Researcher: The target is a JAB domain-containing protein from Bacillales: MQNEDREVFLLLIFNTKMRLIAIHRCSIGTINAAMVTPREVFKTAILNNASCIAVAHNHPSSDPTESKEDIEVTKKLLKAGDILGIPLIDHIIVAAHTDEYVSFKEKGII

The starting design is a 64-residue minibinder: MSLSNLSSAERELEIRKKYTLEAGKEAVKEYLLSKNWDLPNYEAELVKKVNKVAEKKVKEELSQ

Where does it sit?

Modeller: Its first helix lies across a largely hydrophobic strand surface, including target V8, L10, L12, F14, I92 and V94, and reaches loop residue M18. Its second helix follows target L20 to I23. Every structure and outcome here is an unverified prediction from a structural model. Each mutant is compared with the parent, the best design so far.

Researcher: Take E to V at position 14, which has no steady contact, and K to R at 17, which rests on target M18. True or false: these would favor binding.

Modeller: False; predicted binding is about the same. Binder V14 stays clear. R17 keeps target M18 and adds I89, but nears the like charge of K105, perhaps offsetting any benefit.

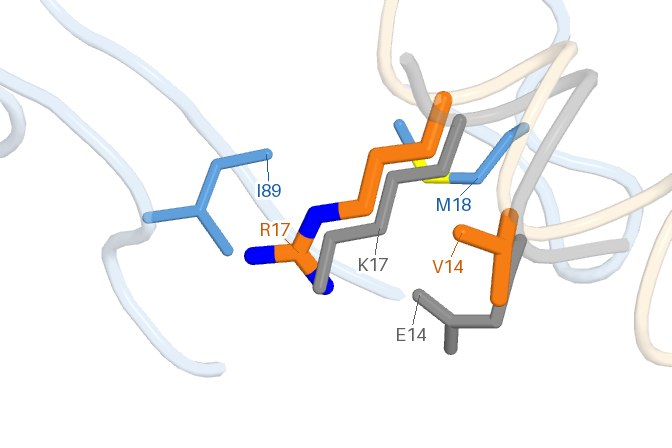
E to V at 14 and K to R at 17 with target M18 and I89; old side chains are gray, new ones orange and target residues blue. Each close-up shows one of several predicted models, with close polar atoms joined by dashes; some don't hold up in repeat predictions, and the text doesn't count them.

Researcher: Next, R to L at position 16, which touches target M18, and L to D at 32, nestled among target V8, L10, A56, H57, N58 and V94. A gain or a loss?

Modeller: A predicted loss. Binder L16 keeps its contact, but D32 abandons the pocket and only grazes target R25. A carboxylate probably suits that greasy pocket poorly, though the two mutations aren't separated.

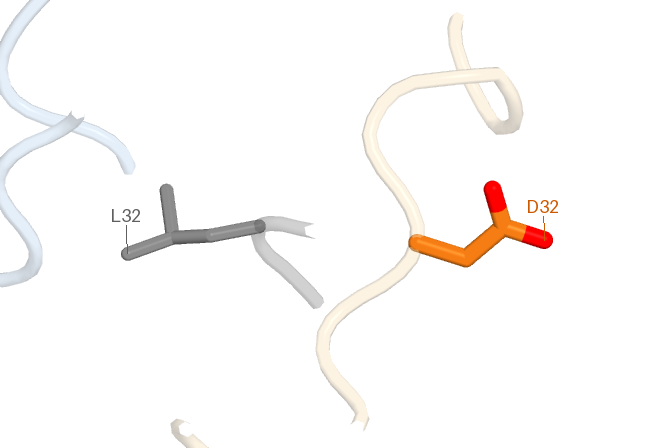
L to D at 32, with the old binder laid onto the new pose and no target residue close enough to draw.

Researcher: Consider G to M at position 24, which just brushes target L12, and L to F at 32, in that same pocket. Would this mutant be preferred?

Modeller: Yes, it is predicted to bind better and becomes the parent. Binder M24 reaches target L12, F14, A54 and I92, while F32 keeps the pocket contacts except A56. Methionine plausibly fills space that glycine leaves empty, but the credit belongs to the pair.

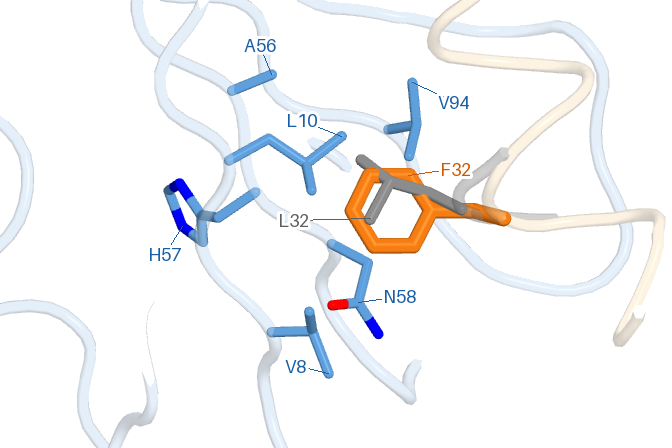
L to F at 32 with target V8, L10, A56, H57, N58 and V94.

Researcher: Suppose R to M at position 16, now skimming target K17 and M18, and L to M at 46, against target I23. Would binding suffer?

Modeller: No, it is expected to hold steady. Binder M16 lies against target R19 and M46 stays on I23, so methionine seems acceptable at both.

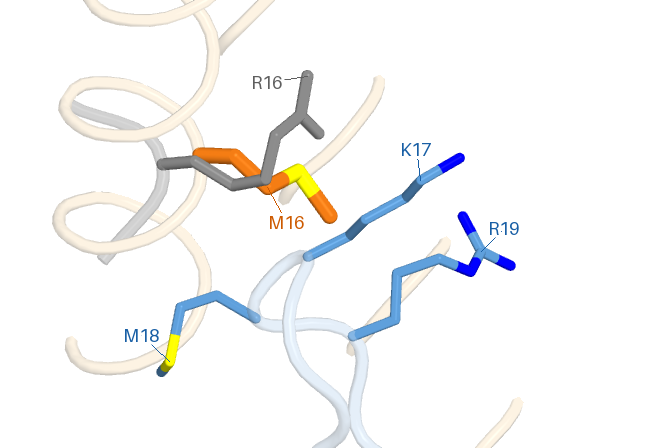
R to M at 16 with target K17, M18 and R19.

Researcher: What about F to L at position 32, in the pocket, and E to W at 43, against target I23? Do they reduce binding?

Modeller: Yes, in the prediction they do. Binder L32 trades target N58 for A56, and W43 touches I23 and R25. Leucine may fill the pocket less fully, or tryptophan may be too bulky; the contacts don't settle it.

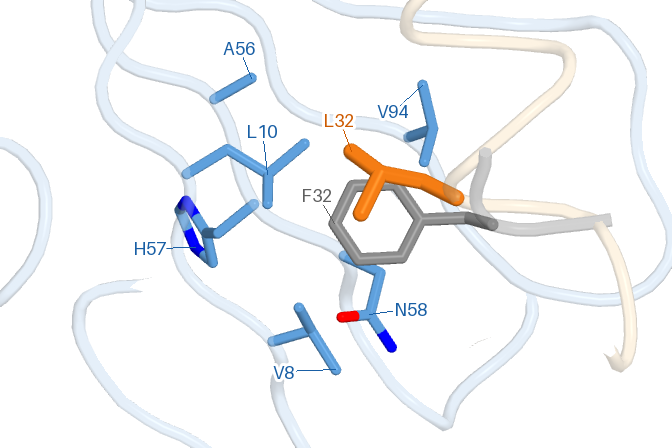
F to L at 32 with target V8, L10, A56, H57, N58 and V94.

Researcher: Binder K25 lies on target I92 and Y101 and forms a salt bridge with E106; Y31 covers target L10, and E43 touches I23. True or false: K to H at position 25, Y to E at 31 and E to L at 43 would favor binding.

Modeller: False; they are predicted to disfavor it greatly. Binder H25 keeps its packing and hydrogen-bonds to target D90, but the salt bridge goes. E31 leaves target L10, while L43 stays on I23. Losing both a charge pair and an aromatic cover is the likely cost.

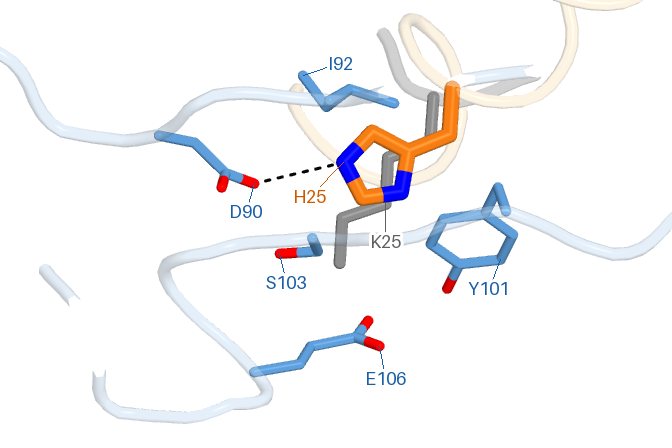
K to H at 25 with target D90, I92, Y101, S103 and E106.

Researcher: Now L to M at position 21, on target M18 and I89; A to Q at 23, without steady contact; and W to Y at 37, on target V8. A gain or a loss?

Modeller: A predicted gain, and this becomes the parent. Binder M21 packs against target F14 and I89, Y37 makes a backbone hydrogen bond with target R25, and Q23 stays clear. Flexible methionine may fit this hydrophobic patch better, and the new bond may steady the binder's loop, but neither is isolated.

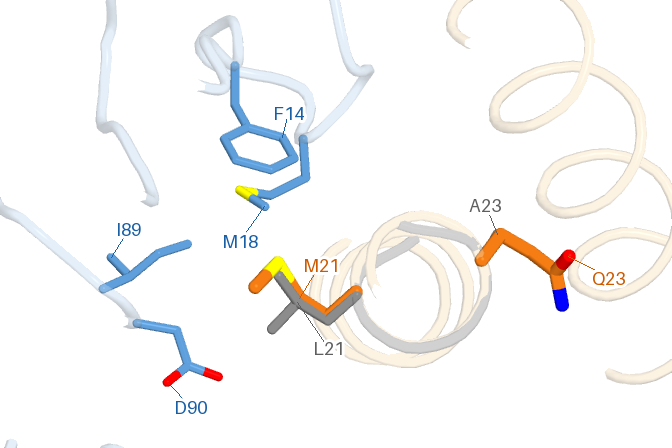
L to M at 21 and A to Q at 23 with target F14, M18, I89 and D90.

Researcher: Would a mutant with S to N at position 2 and K to A at 56, both off the interface, be preferred?

Modeller: No; neither design is predicted to bind better. The replacements find no steady contact either.

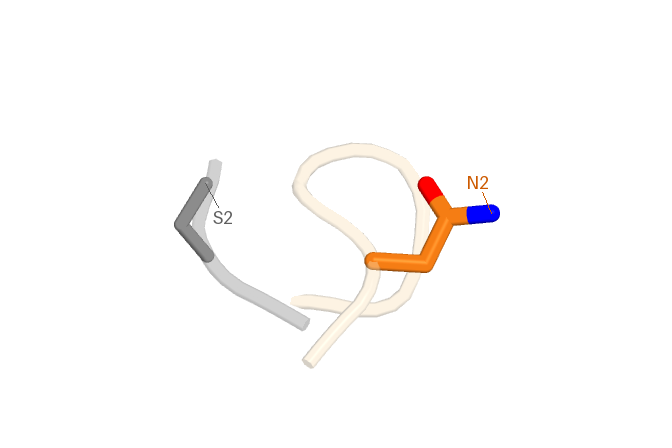
S to N at 2, with the old binder laid onto the new pose and no target residue close enough to draw.

Researcher: With D to G at position 38, which grazes target R25, and K to R at 52, which has no steady partner, would binding suffer?

Modeller: No, it holds in the model. Neither new residue engages the target, so the brush with R25 appears dispensable.

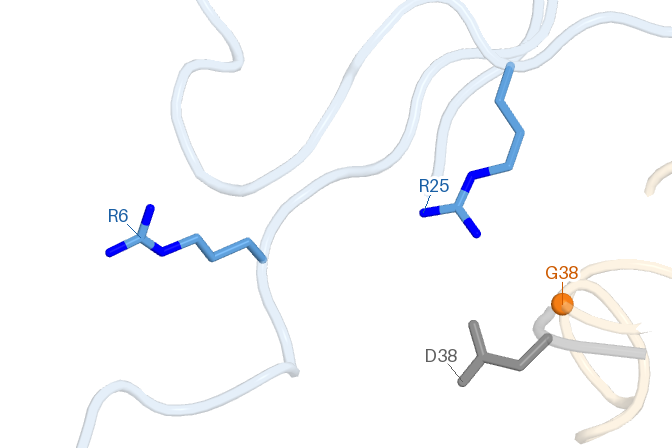
D to G at 38 with target R6 and R25.

Researcher: Take D to G at 38 and K to R at 52 again, adding S to P at position 8, also off the interface. Does that reduce binding?

Modeller: No, predicted binding holds, and none of them makes steady contact. Proline often disrupts helices, but is probably tolerated this near the start of one.

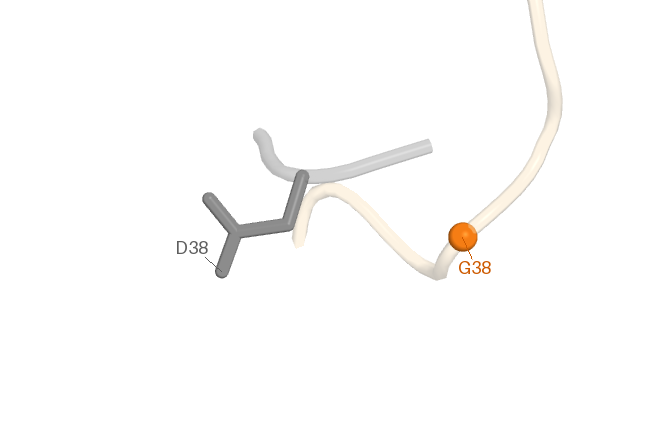
D to G at 38, with the old binder laid onto the new pose and no target residue close enough to draw.

Researcher: True or false: just S to P at position 8 and D to G at 38 would favor binding.

Modeller: False; computed binding is essentially unaffected. Both stay clear of the target, and omitting the mutation at 52 makes no evident difference.

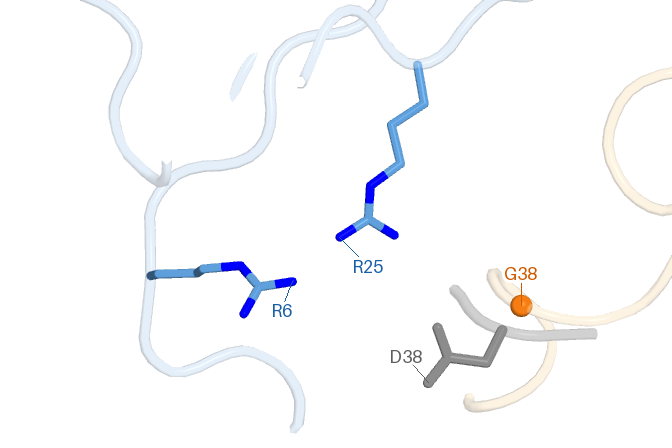
D to G at 38 with target R6 and R25.

Researcher: Binder L13 rests on target K17 and M18, and binder R16 on target M18 and the like-charged R19. Would L to M at position 13 with R to E at 16 be a gain or a loss?

Modeller: A predicted loss. Binder M13 keeps its partners, but E16 only skims target K17 and M18 and forms no salt bridge with R19. Lost packing may outweigh the relief from repulsion, though M13 could contribute.

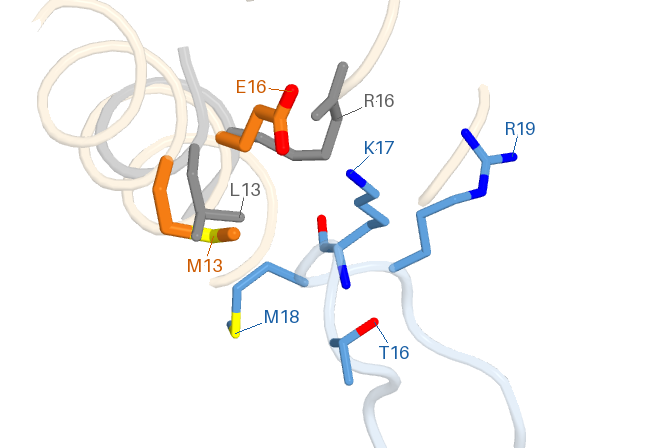
L to M at 13 and R to E at 16 with target T16, K17, M18 and R19.

Researcher: Would D to S at position 38, beside target R25, with E to Y at 43, on target I23, be preferred?

Modeller: No; the predictions put them about level. Binder S38 has no steady contact and Y43 stays on target I23, so an aromatic ring seems to fit without adding much.

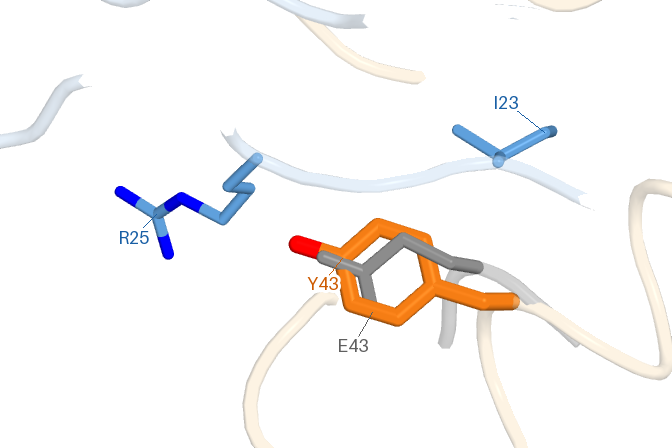
E to Y at 43 with target I23 and R25.

Researcher: Consider V to E at position 28, seated on target L12 and A56, and L to I at 33, which brushes target D99. Would binding suffer?

Modeller: Yes, predicted binding suffers badly, and the model cannot place the mutant reliably. There are no new contacts to read, but burying a charge on that hydrophobic surface is the likelier cause.

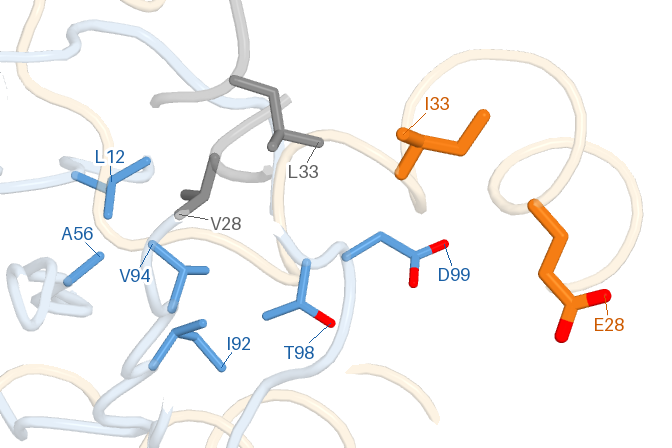
V to E at 28 and L to I at 33, laid onto the parent's pose, with target L12, A56, I92, V94, T98 and D99.

Researcher: Take L to K at position 33, near target D99; K to G at 35, salt-bridged to target E4; and D to G at 38, near target R25. Do they reduce binding?

Modeller: No, it is expected to hold. Binder K33 forms a salt bridge with target D99, while both glycines lose contact. One bridge might be replacing another, or both might matter little.

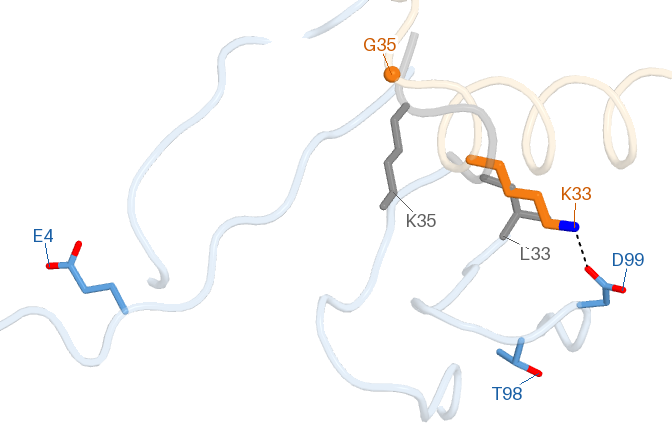
L to K at 33 and K to G at 35 with target E4, T98 and D99.

Researcher: True or false: L to K at position 33, with K to R at the non-contacting position 52, would favor binding.

Modeller: False; predicted binding barely changes. The bridge to target D99 forms, and binder R52 stays clear. Even with binder K35 retained, the new pair brings no evident gain, perhaps because water competes for it.

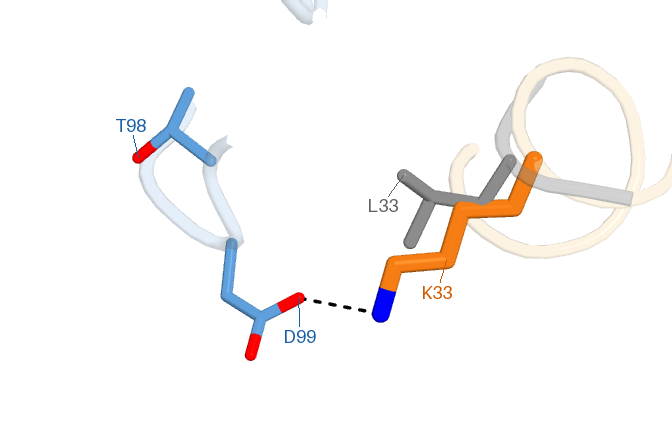
L to K at 33 with target T98 and D99.

Researcher: And L to K at position 33 with only K to G at 35, the partner of target E4? A gain or a loss?

Modeller: Neither, in the model. The bridge to target D99 appears and the one to E4 goes. Since the outcome is similar with or without binder K35, both look peripheral.

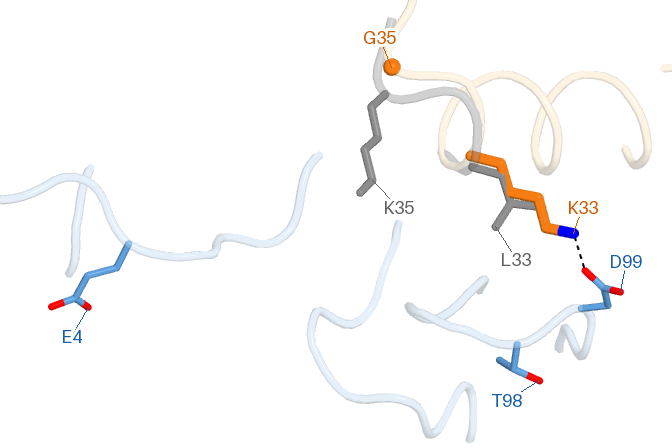
L to K at 33 and K to G at 35 with target E4, T98 and D99.

Researcher: Binder V47 sits along target L20 to I23, V50 touches target L20, and E55 pairs with target R19. Would V to A at position 47, V to L at 50 and E to L at 55 be preferred?

Modeller: No, the parent is predicted to bind better. Binder A47 loses target I21 and A22, L50 stays on L20, and L55 only grazes R19. Thinner packing and the missing salt bridge could both weaken the second helix's hold.

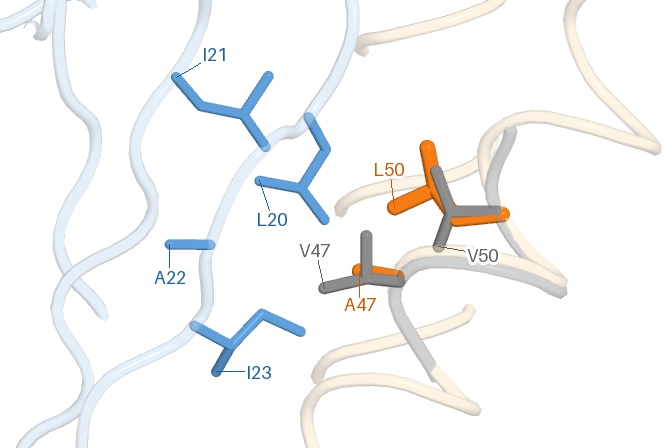
V to A at 47 and V to L at 50 with target L20, I21, A22 and I23.

Researcher: Binder N51 packs against target L20 and hydrogen-bonds to its backbone. With N to W at position 51 and E to Y at 55, the partner of target R19, would binding suffer?

Modeller: Yes, severely in the prediction, and no dependable pose emerges. Tryptophan probably cannot reproduce asparagine's backbone bond and may crowd the site, while tyrosine cannot form the salt bridge.

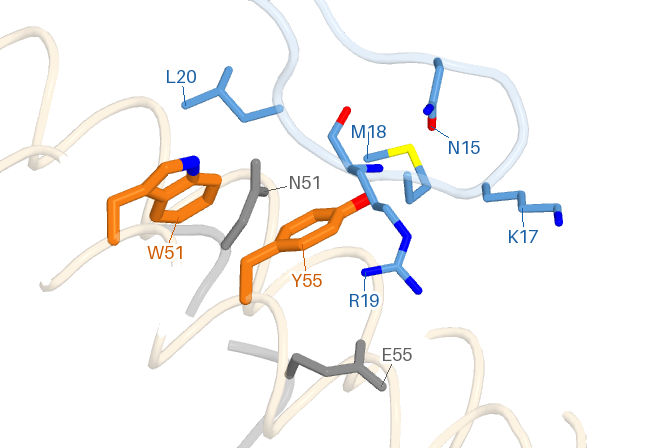
N to W at 51 and E to Y at 55, laid onto the parent's pose, with target N15, K17, M18, R19 and L20.

Researcher: Which design comes out best?

Modeller: The one carrying L to M at 21, A to Q at 23, G to M at 24, L to F at 32 and W to Y at 37. It is predicted to bind better than the start, with a confidently modelled interface: MSLSNLSSAERELEIRKKYTMEQMKEAVKEYFLSKNYDLPNYEAELVKKVNKVAEKKVKEELSQ

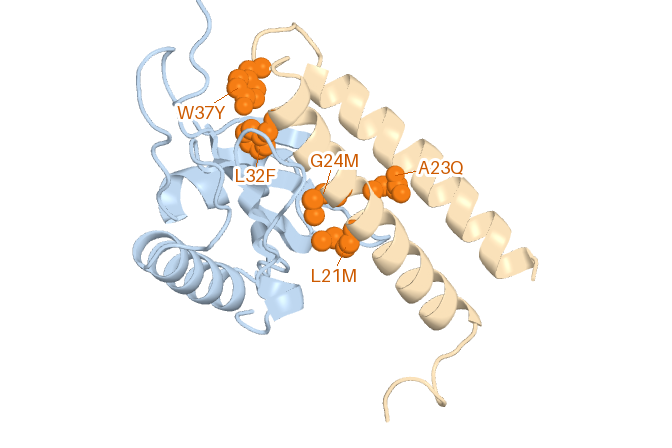
The final complex, with the target pale blue, the binder pale orange and side chains that differ from the start as orange spheres.

Researcher: What does this target want from a binder?

Modeller: The predictions favor hydrophobic side chains along the first helix: methionines at 21 and 24 over target F14, I89, L12 and I92, valine at 28, tyrosine at 31 on target L10, and phenylalanine at 32 between target V8 and V94. On the second helix they favor valine at 47, along target L20 to I23.

Around that core, they favor keeping binder K25 paired with target E106, N51 bonded to the backbone of target L20, and E55 paired with target R19. These preferences are inferred from mutations made in combination.

They argue against acidic residues at binder 16, 28, 31 and 32, shrinking 47, and bulk at 51. Salt bridges from 33 or 35, and mutations at non-contacting positions, offer little predicted benefit on their own.